The target is the C-terminal nickel-binding domain of a NikR transcription factor from unclassified Euryarchaeota: MVVFSISMGSKELKDFDETWKALGYASRSDAIRNAVHKFAAQNKWTKITSESEHFLISIVYESKKKHNVHEVMHDFADVIHSSMHTHFNDTCVEQLVLRGDTGRVQEMLGHLASLKEVRVCNCIV

The starting binder is an antibody Fv: VH: EVQLVESGGGLVQPGRSLKLSCLASGSMLEFPSMKWIRQAPGKGLEWVASIGRNGKTTYYADTVKGRFTISRDNARNTLYLQMTSLRSEDTALYYCAAQPLGPIPGGIDFWGPGTVVTVSS VL: EIVLTQSPTTMAASPGEKVTLNCLASSSIHPITWYQQKSGASPKLWIYGTSNLISGVPNRFSGSGSGTSYSLAISSMEAEDVATYYCLHTSRKGAYTFGAGTKLELK

Predicted starting complex, target first:
Amino acid sequence: MVVFSISMGSKELKDFDETWKALGYASRSDAIRNAVHKFAAQNKWTKITSESEHFLISIVYESKKKHNVHEVMHDFADVIHSSMHTHFNDTCVEQLVLRGDTGRVQEMLGHLASLKEVRVCNCIV
Amino acid sequence: EVQLVESGGGLVQPGRSLKLSCLASGSMLEFPSMKWIRQAPGKGLEWVASIGRNGKTTYYADTVKGRFTISRDNARNTLYLQMTSLRSEDTALYYCAAQPLGPIPGGIDFWGPGTVVTVSS
Amino acid sequence: EIVLTQSPTTMAASPGEKVTLNCLASSSIHPITWYQQKSGASPKLWIYGTSNLISGVPNRFSGSGSGTSYSLAISSMEAEDVATYYCLHTSRKGAYTFGAGTKLELK
Repeated sequence: MVVFSISMGSKELKDFDETWKALGYASRSDAIRNAVHKFAAQNKWTKITSESEHFLISIVYESKKKHNVHEVMHDFADVIHSSMHTHFNDTCVEQLVLRGDTGRVQEMLGHLASLKEVRVCNCIV
Repeated sequence: EVQLVESGGGLVQPGRSLKLSCLASGSMLEFPSMKWIRQAPGKGLEWVASIGRNGKTTYYADTVKGRFTISRDNARNTLYLQMTSLRSEDTALYYCAAQPLGPIPGGIDFWGPGTVVTVSS
Repeated sequence: EIVLTQSPTTMAASPGEKVTLNCLASSSIHPITWYQQKSGASPKLWIYGTSNLISGVPNRFSGSGSGTSYSLAISSMEAEDVATYYCLHTSRKGAYTFGAGTKLELK
């Protein structure tokens, strides 16, 4: 086991402590260890070099944002392999399988991330 | 920090060909998309072509489709633009530009200083 | 295909004035990216995702809009803000569309 230390602002640390306690982690160290693993996994994802890589994303948004989300999907139809729309009350969910040029996929994700009150969850294979 | 430097511009007659190069100071594999963008004297910016990371996915403006070919050599960190059947309307400063790989939202963040192409009789 | 119409073509403003530059799209789009280009220099990415400032861009700048109507605003004009500003959108099939630009001058 290797031990290291970090410094954080008081406000930042308080917000982090409130968060990991609410999520049910056993300790600050446990929460940080998990965050480091997720950061490493996300960076491995962004280094994909294969043309045939698939991206699975879910877009969660309120019905009032449907037009904005569908505009992005329309603009990036070239990387959408398949899509499924479902909804629960006023919440819409788009489940997309993306395949194609990595630069276009990353651009699409950036466009979606710029939409307020729209959540994007992604997983790569 | 990555730097992009274009070369290969010059004065050519209409109907002739010219090949532009753009050398990146770092690994081009960090750029999922690279682009050529041009600016005619006193005019605005015009996108010309884009190429994906592996060099196989390409996109062209309608004004250059069929005449220009974008390519990249990732091992040599060089982007190319092969221009044929040049017209006076192709006269412009040609910029090499790149989209970085990473969590930053899309957009062109790196630009070279450009190379001048003049198509005149 | 998408056409971006920027207005005004040229605008002059005194130091301290509020400035608004417009980008009108031929059909509904999202998002708009803004570039700043000073005379003799390469363009710089300025605002992305319609409203997010690039690191180092002064807080007096803001971006807003939706649908077909987008704008870049400067809350208080500074001499260093003299430049041409371009809006950009990525269309279908990977095409990039720039507006013709708005030249902002000091009055």

The site includes helical stretches around Asp75 and from Thr102 to Ser114, plus nearby loops. H: and L: mark the binder's heavy and light chains, each numbered sequentially; unprefixed residues are the target's. Every structure and binding effect here is computed, not measured. Each variant is built on, and compared with, the running best.

Problem. What follows from H:Arg53Asp in CDR-H2 with L:Gly49Leu in CDR-L2?

Solution. The pair is predicted to be harmful. H:Arg53 hydrogen-bonded to the Ile48 backbone and rested on Thr49, while L:Gly49 grazed Ser114. The variant cannot be placed reliably, but aspartate lacks arginine's reach and hydrogen-bond donors, and leucine may crowd the target.

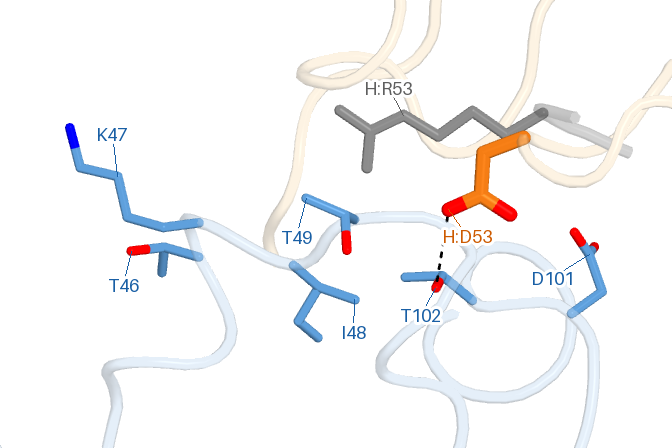
H:Arg53Asp near Ile48 and Thr49, with old side chains gray, new ones orange and target residues blue. Only one of the repeated predictions is pictured each time, with dashes for its possible hydrogen bonds; some don't hold up in repeat predictions, and the text doesn't count them.

Problem. How does H:Leu101Ile in CDR-H3 fare alongside L:Ser91Ala in CDR-L3?

Solution. This is a better predicted binder and becomes the running best. H:Ile101 trades leucine's packing on Thr46 for light contact with Trp45 and Gln106. L:Ala91 skims Arg104 as serine did, but no longer Asp75, and L:Arg92 lets go of His74. These contacts do not explain the gain.

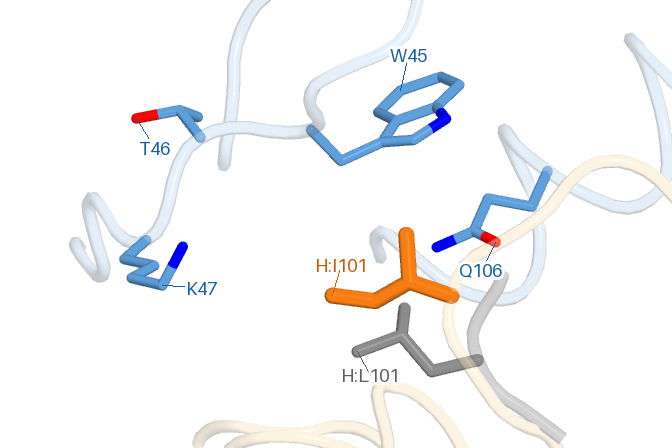
H:Leu101Ile beside Trp45, Thr46 and Gln106.

Problem. What happens with L:His30Leu and L:Pro31Gln in CDR-L1?

Solution. The variant is predicted to bind more weakly, and its position is uncertain. L:His30 hydrogen-bonded to His111 and the Ser114 backbone, and L:Pro31 lay against both residues. Leucine's side chain cannot hydrogen-bond, and glutamine lacks proline's rigidity; either could matter.

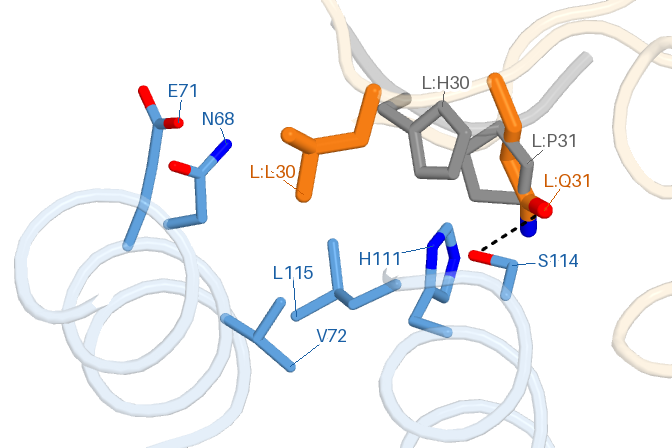
L:His30Leu and L:Pro31Gln near His111, Ser114 and Leu115.

Problem. What does L:Pro31Ala do alone?

Solution. It is predicted to diminish binding. Proline packed against His111 and Ser114, whereas alanine only brushes His111. L:His30 shifts its packing from Ser114 to Glu71 and Val72, suggesting that the ring both fills space and positions the loop.

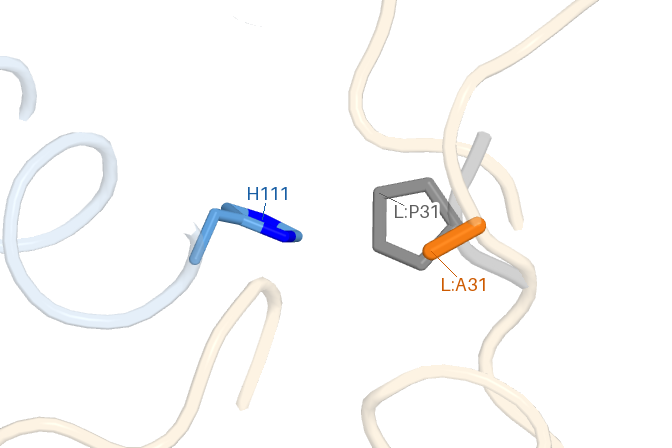
L:Pro31Ala by His111, with the old binder superimposed on the new pose.

Problem. How do H:Gly52Val in CDR-H2 and H:Gly107Arg in CDR-H3 affect binding?

Solution. They are predicted to be very damaging. The glycines lay just within reach of Asp101 and Glu107, respectively, and no dependable pose emerges without them. Arginine could in principle pair with Glu107, but these spots may lack room for side chains.

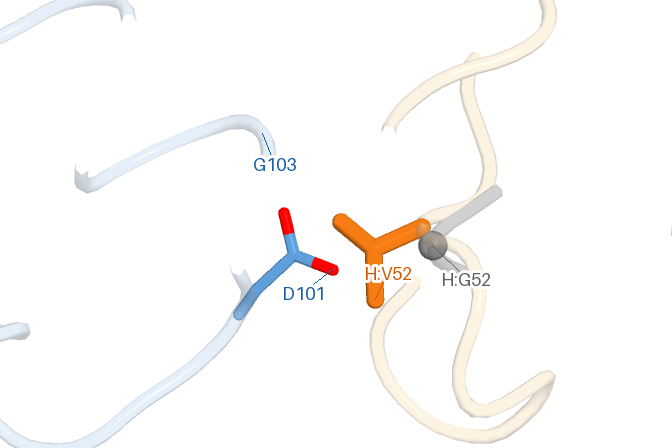
H:Gly52Val near Asp101 and Gly103, with the variant superimposed on the earlier pose.

Problem. What is the effect of H:Gly102Tyr in CDR-H3?

Solution. The result is a poorer predicted binder. Glycine's backbone hydrogen-bonded to Gln106; tyrosine merely grazes Gln106 and Thr46. New hydrogen bonds elsewhere, to Glu51, His74 and Asp78, do not compensate. The close backbone approach probably depends on glycine's small size or flexibility.

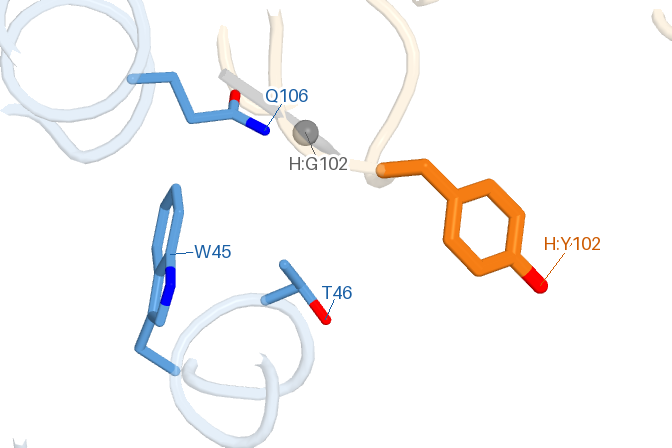
H:Gly102Tyr beside Trp45, Thr46 and Gln106.

Problem. What comes of L:Thr90Tyr with L:Arg92Lys, both in CDR-L3?

Solution. The variant is predicted to bind far more weakly, with no trustworthy pose. L:Thr90 packed against Glu107 and hydrogen-bonded to it, and L:Arg92 formed a salt bridge with Asp75. Lysine keeps the charge, so the bulky tyrosine is the likelier cause.

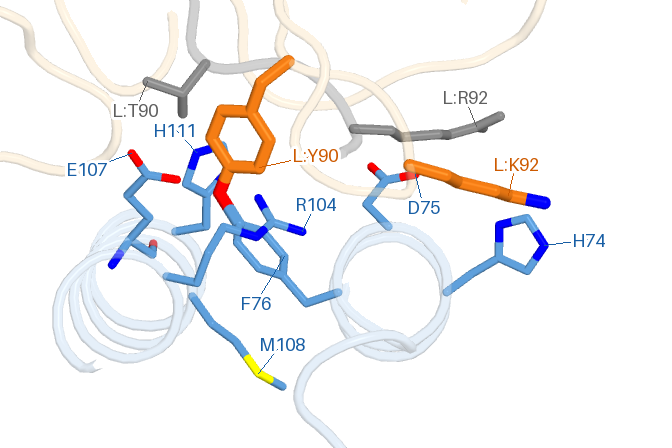
L:Thr90Tyr and L:Arg92Lys near Asp75, Glu107 and His111.

Problem. What if L:Arg92Lys is paired with H:Asp109Ala in CDR-H3?

Solution. This combination is predicted to be advantageous and becomes the running best. Lysine still lies against Asp75, though without the salt bridge. Neither H:Asp109 nor H:Ala109 steadily touches the target, so contacts leave the gain unexplained. Removing a negative charge might suit a site bearing Asp75 and Glu107.

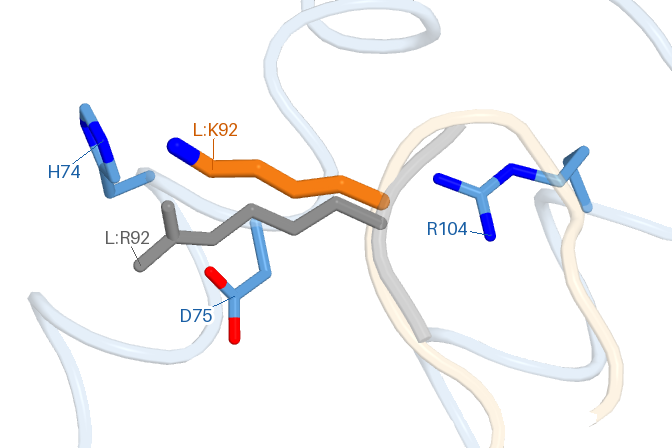
L:Arg92Lys near His74, Asp75 and Arg104.

Problem. How does CDR-H3 respond to H:Ile101Leu with H:Pro103Phe?

Solution. The pair is predicted to be harmless, without benefit, and is not kept. Leucine packs on Thr46, as isoleucine does in the running best. Phenylalanine keeps proline's contact with Leu109 and adds Trp45, while L:Thr90 loses a hydrogen bond to His111. This hydrophobic patch appears to accept a larger ring.

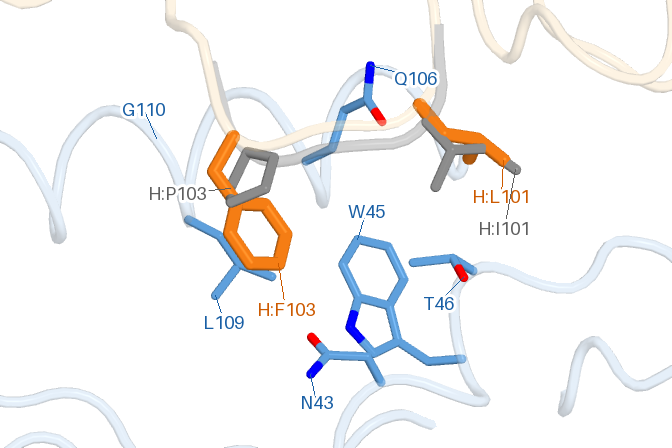
H:Pro103Phe and H:Ile101Leu near Trp45, Thr46 and Leu109.

Problem. What results from H:Ile101Met in CDR-H3 with L:Thr90Arg in CDR-L3?

Solution. They are predicted to diminish binding sharply, and the variant has no reliable placement. H:Ile101 rested on Thr46, and L:Thr90 hydrogen-bonded to Glu107 and His111. Methionine's share is unknown, but arginine, like tyrosine earlier, may be too large for threonine's place despite a charge complementary to Glu107.

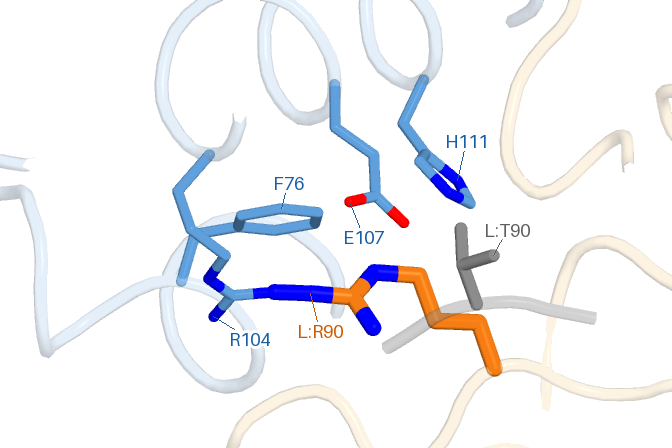
L:Thr90Arg near Arg104, Glu107 and His111.

Problem. How do H:Gly106Arg in CDR-H3 and L:Lys92Asn in CDR-L3 fare?

Solution. Together they are predicted to be very harmful. Glycine's backbone hydrogen bond to Glu107 disappears, and arginine finds no steady partner. Asparagine, shorter than lysine and uncharged, trades packing on Asp75 for faint contact with it and His74. H:Gln99 and L:Thr90 also lose hydrogen bonds to Glu107, suggesting a wider disturbance.

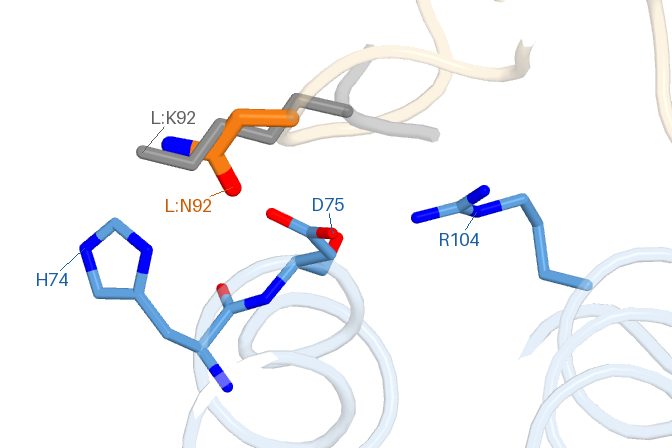
L:Lys92Asn beside His74 and Asp75.

Problem. What does L:Pro31Trp do in CDR-L1?

Solution. It gives a much poorer predicted binder. Tryptophan packs against His111 and hydrogen-bonds to it, but gives up proline's contact with Ser114. CDR-H3 also loses hydrogen bonds to Gln106 and Glu107. With both alanine and tryptophan disfavored, proline's particular shape seems to matter.

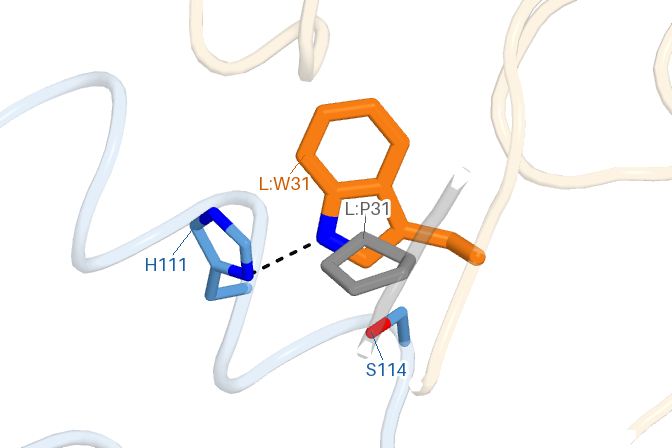
L:Pro31Trp beside His111 and Ser114.

Problem. What follows from H:Gly106Thr in CDR-H3 with L:Gly94Asn in CDR-L3?

Solution. The pair is predicted to be highly damaging. Threonine, like arginine before it, forfeits the backbone bond to Glu107. Asparagine packs on Arg104, which glycine only skimmed, but H:Tyr59 loses its own Arg104 contact, and H:Gly102 its bond to Gln106. H:Gly106 may leave no room for a side chain, though neither variant tests it alone.

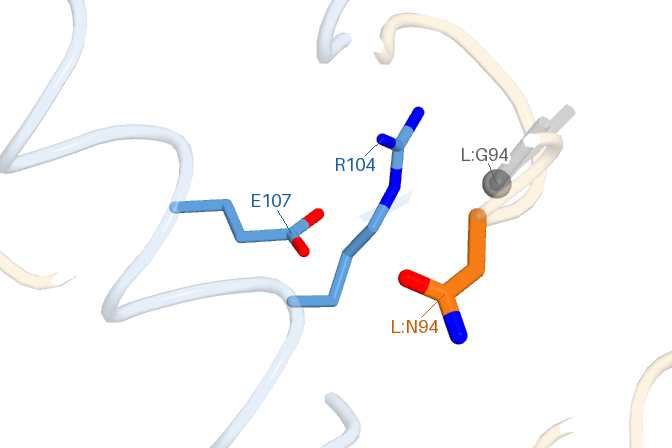
L:Gly94Asn near Arg104 and Glu107.

Problem. What is the outcome of H:Arg53Tyr in CDR-H2 with L:Gly49Ser in CDR-L2?

Solution. The variant is predicted to bind much more weakly. Tyrosine abandons arginine's hold on Ile48 and Thr49 and scarcely reaches Asp101. Serine adds only a glancing contact with Gly110 to glycine's with Ser114, and H:Ile101 leaves Thr46. Arginine's reach may matter, but these two positions have only changed together.

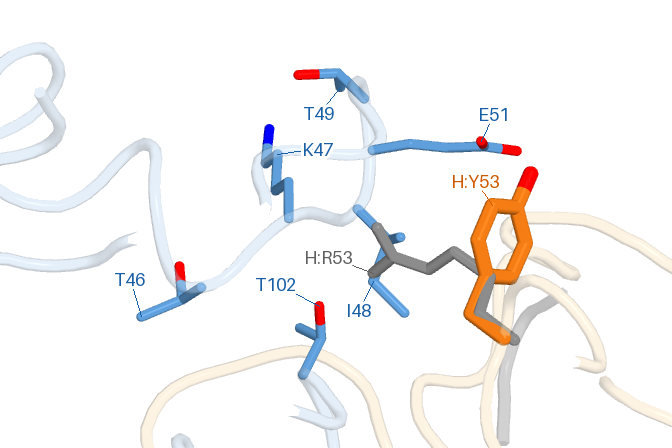
H:Arg53Tyr near Ile48 and Thr49.

Problem. What does L:Ile32Val in CDR-L1 change?

Solution. It is predicted to boost binding and becomes the running best. Neither residue steadily touches the target, so trimming one methyl group presumably acts through the binder's own packing. H:Gln99 moves from Glu107 to the Gly103 backbone, while H:Pro100 and L:Thr90 lose hydrogen bonds to Gln106 and Glu107, respectively. These shifts offer no clear explanation.

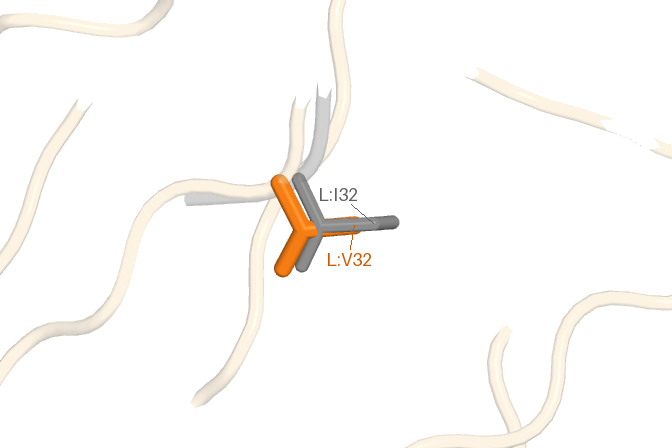
L:Ile32Val, with no target residue close enough to draw.

Problem. What happens when L:Lys92Arg restores the original CDR-L3 residue?

Solution. It is predicted to be tolerated, with essentially no change, so lysine stays. Arginine keeps the packing on Asp75 and adds His74. Either long, positive side chain seems suitable, which hints that H:Asp109Ala supplied the earlier gain.

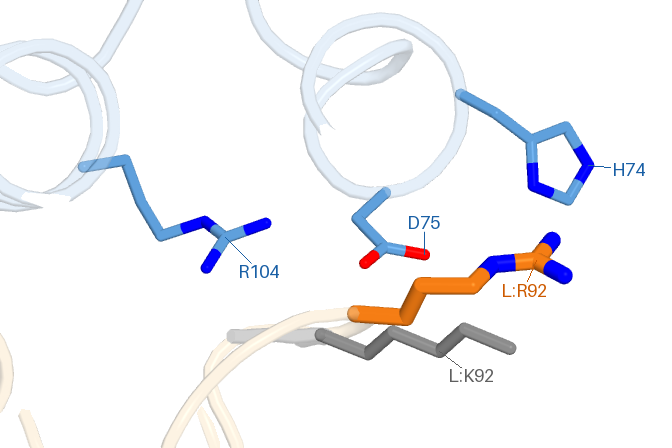
L:Lys92Arg beside His74 and Asp75.

Problem. How do H:Pro32Asn in CDR-H1 and H:Thr57Arg in CDR-H2 fare?

Solution. They are predicted to be strongly harmful. Proline packed on Thr102 and Gln106; asparagine contacts Gly103 and hydrogen-bonds to Gln106. Arginine lies against Asp101 as threonine did, without forming a salt bridge. H:Gln99 leaves Gly103 for Glu107, and L:Tyr96 stops packing on Glu107, so the added polarity may come at the cost of fit.

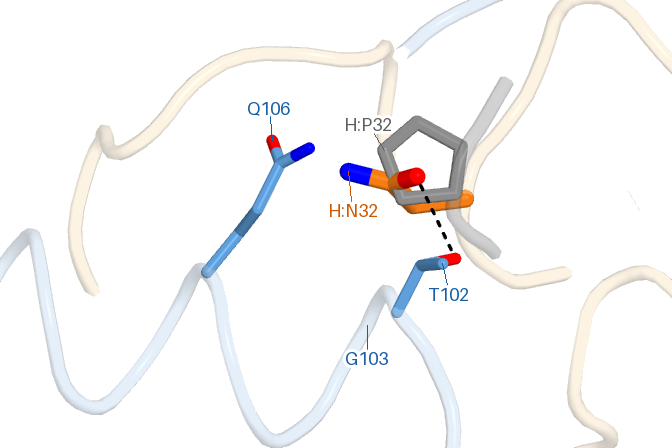
H:Pro32Asn near Thr102, Gly103 and Gln106.

The overall best carries H:Leu101Ile, H:Asp109Ala, L:Ile32Val, L:Ser91Ala and L:Arg92Lys. It is a far better predicted binder than the start, with a moderately confident modelled interface: VH: EVQLVESGGGLVQPGRSLKLSCLASGSMLEFPSMKWIRQAPGKGLEWVASIGRNGKTTYYADTVKGRFTISRDNARNTLYLQMTSLRSEDTALYYCAAQPIGPIPGGIAFWGPGTVVTVSS VL: EIVLTQSPTTMAASPGEKVTLNCLASSSIHPVTWYQQKSGASPKLWIYGTSNLISGVPNRFSGSGSGTSYSLAISSMEAEDVATYYCLHTAKKGAYTFGAGTKLELK

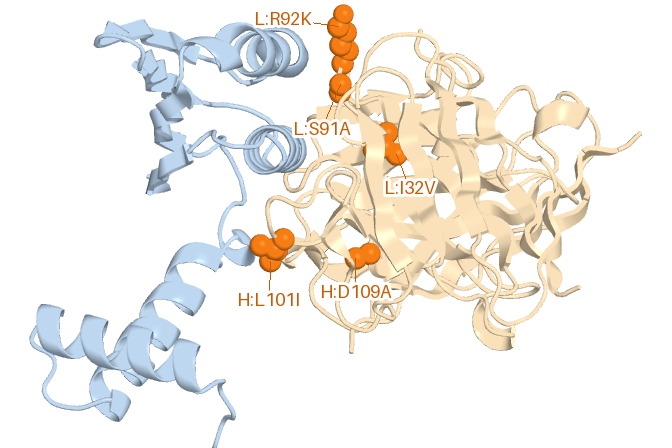
The final complex, with the target pale blue, the binder pale orange and side chains that differ from the start as orange spheres.

The predictions favor compact residues fitted closely along the target's Thr102 to Ser114 helix. H:Gly102 and H:Gly106 offer backbone hydrogen bonds to Gln106 and Glu107, while H:Gln99 bonds to Gly103 and L:Tyr96 to Glu107. Proline rings at H:32, H:105 and L:31 pack along the helix, and L:His30 and the small L:Thr90 engage its His111 end. Trp45 and Leu109 suit hydrophobic residues at H:101 and H:103, Asp75 suits lysine or arginine at L:92, and H:Thr57 and H:Tyr59 cover Asp101 and Arg104.

The predictions disfavor replacing L:Pro31 or enlarging H:Gly102. On evidence from paired replacements only, they also argue against bulk at L:90, side chains at the other interface glycines tested, and replacing H:Arg53. Extra contacts are no guarantee of tighter predicted binding, and modest replacements, even away from the target, give the computed gains here.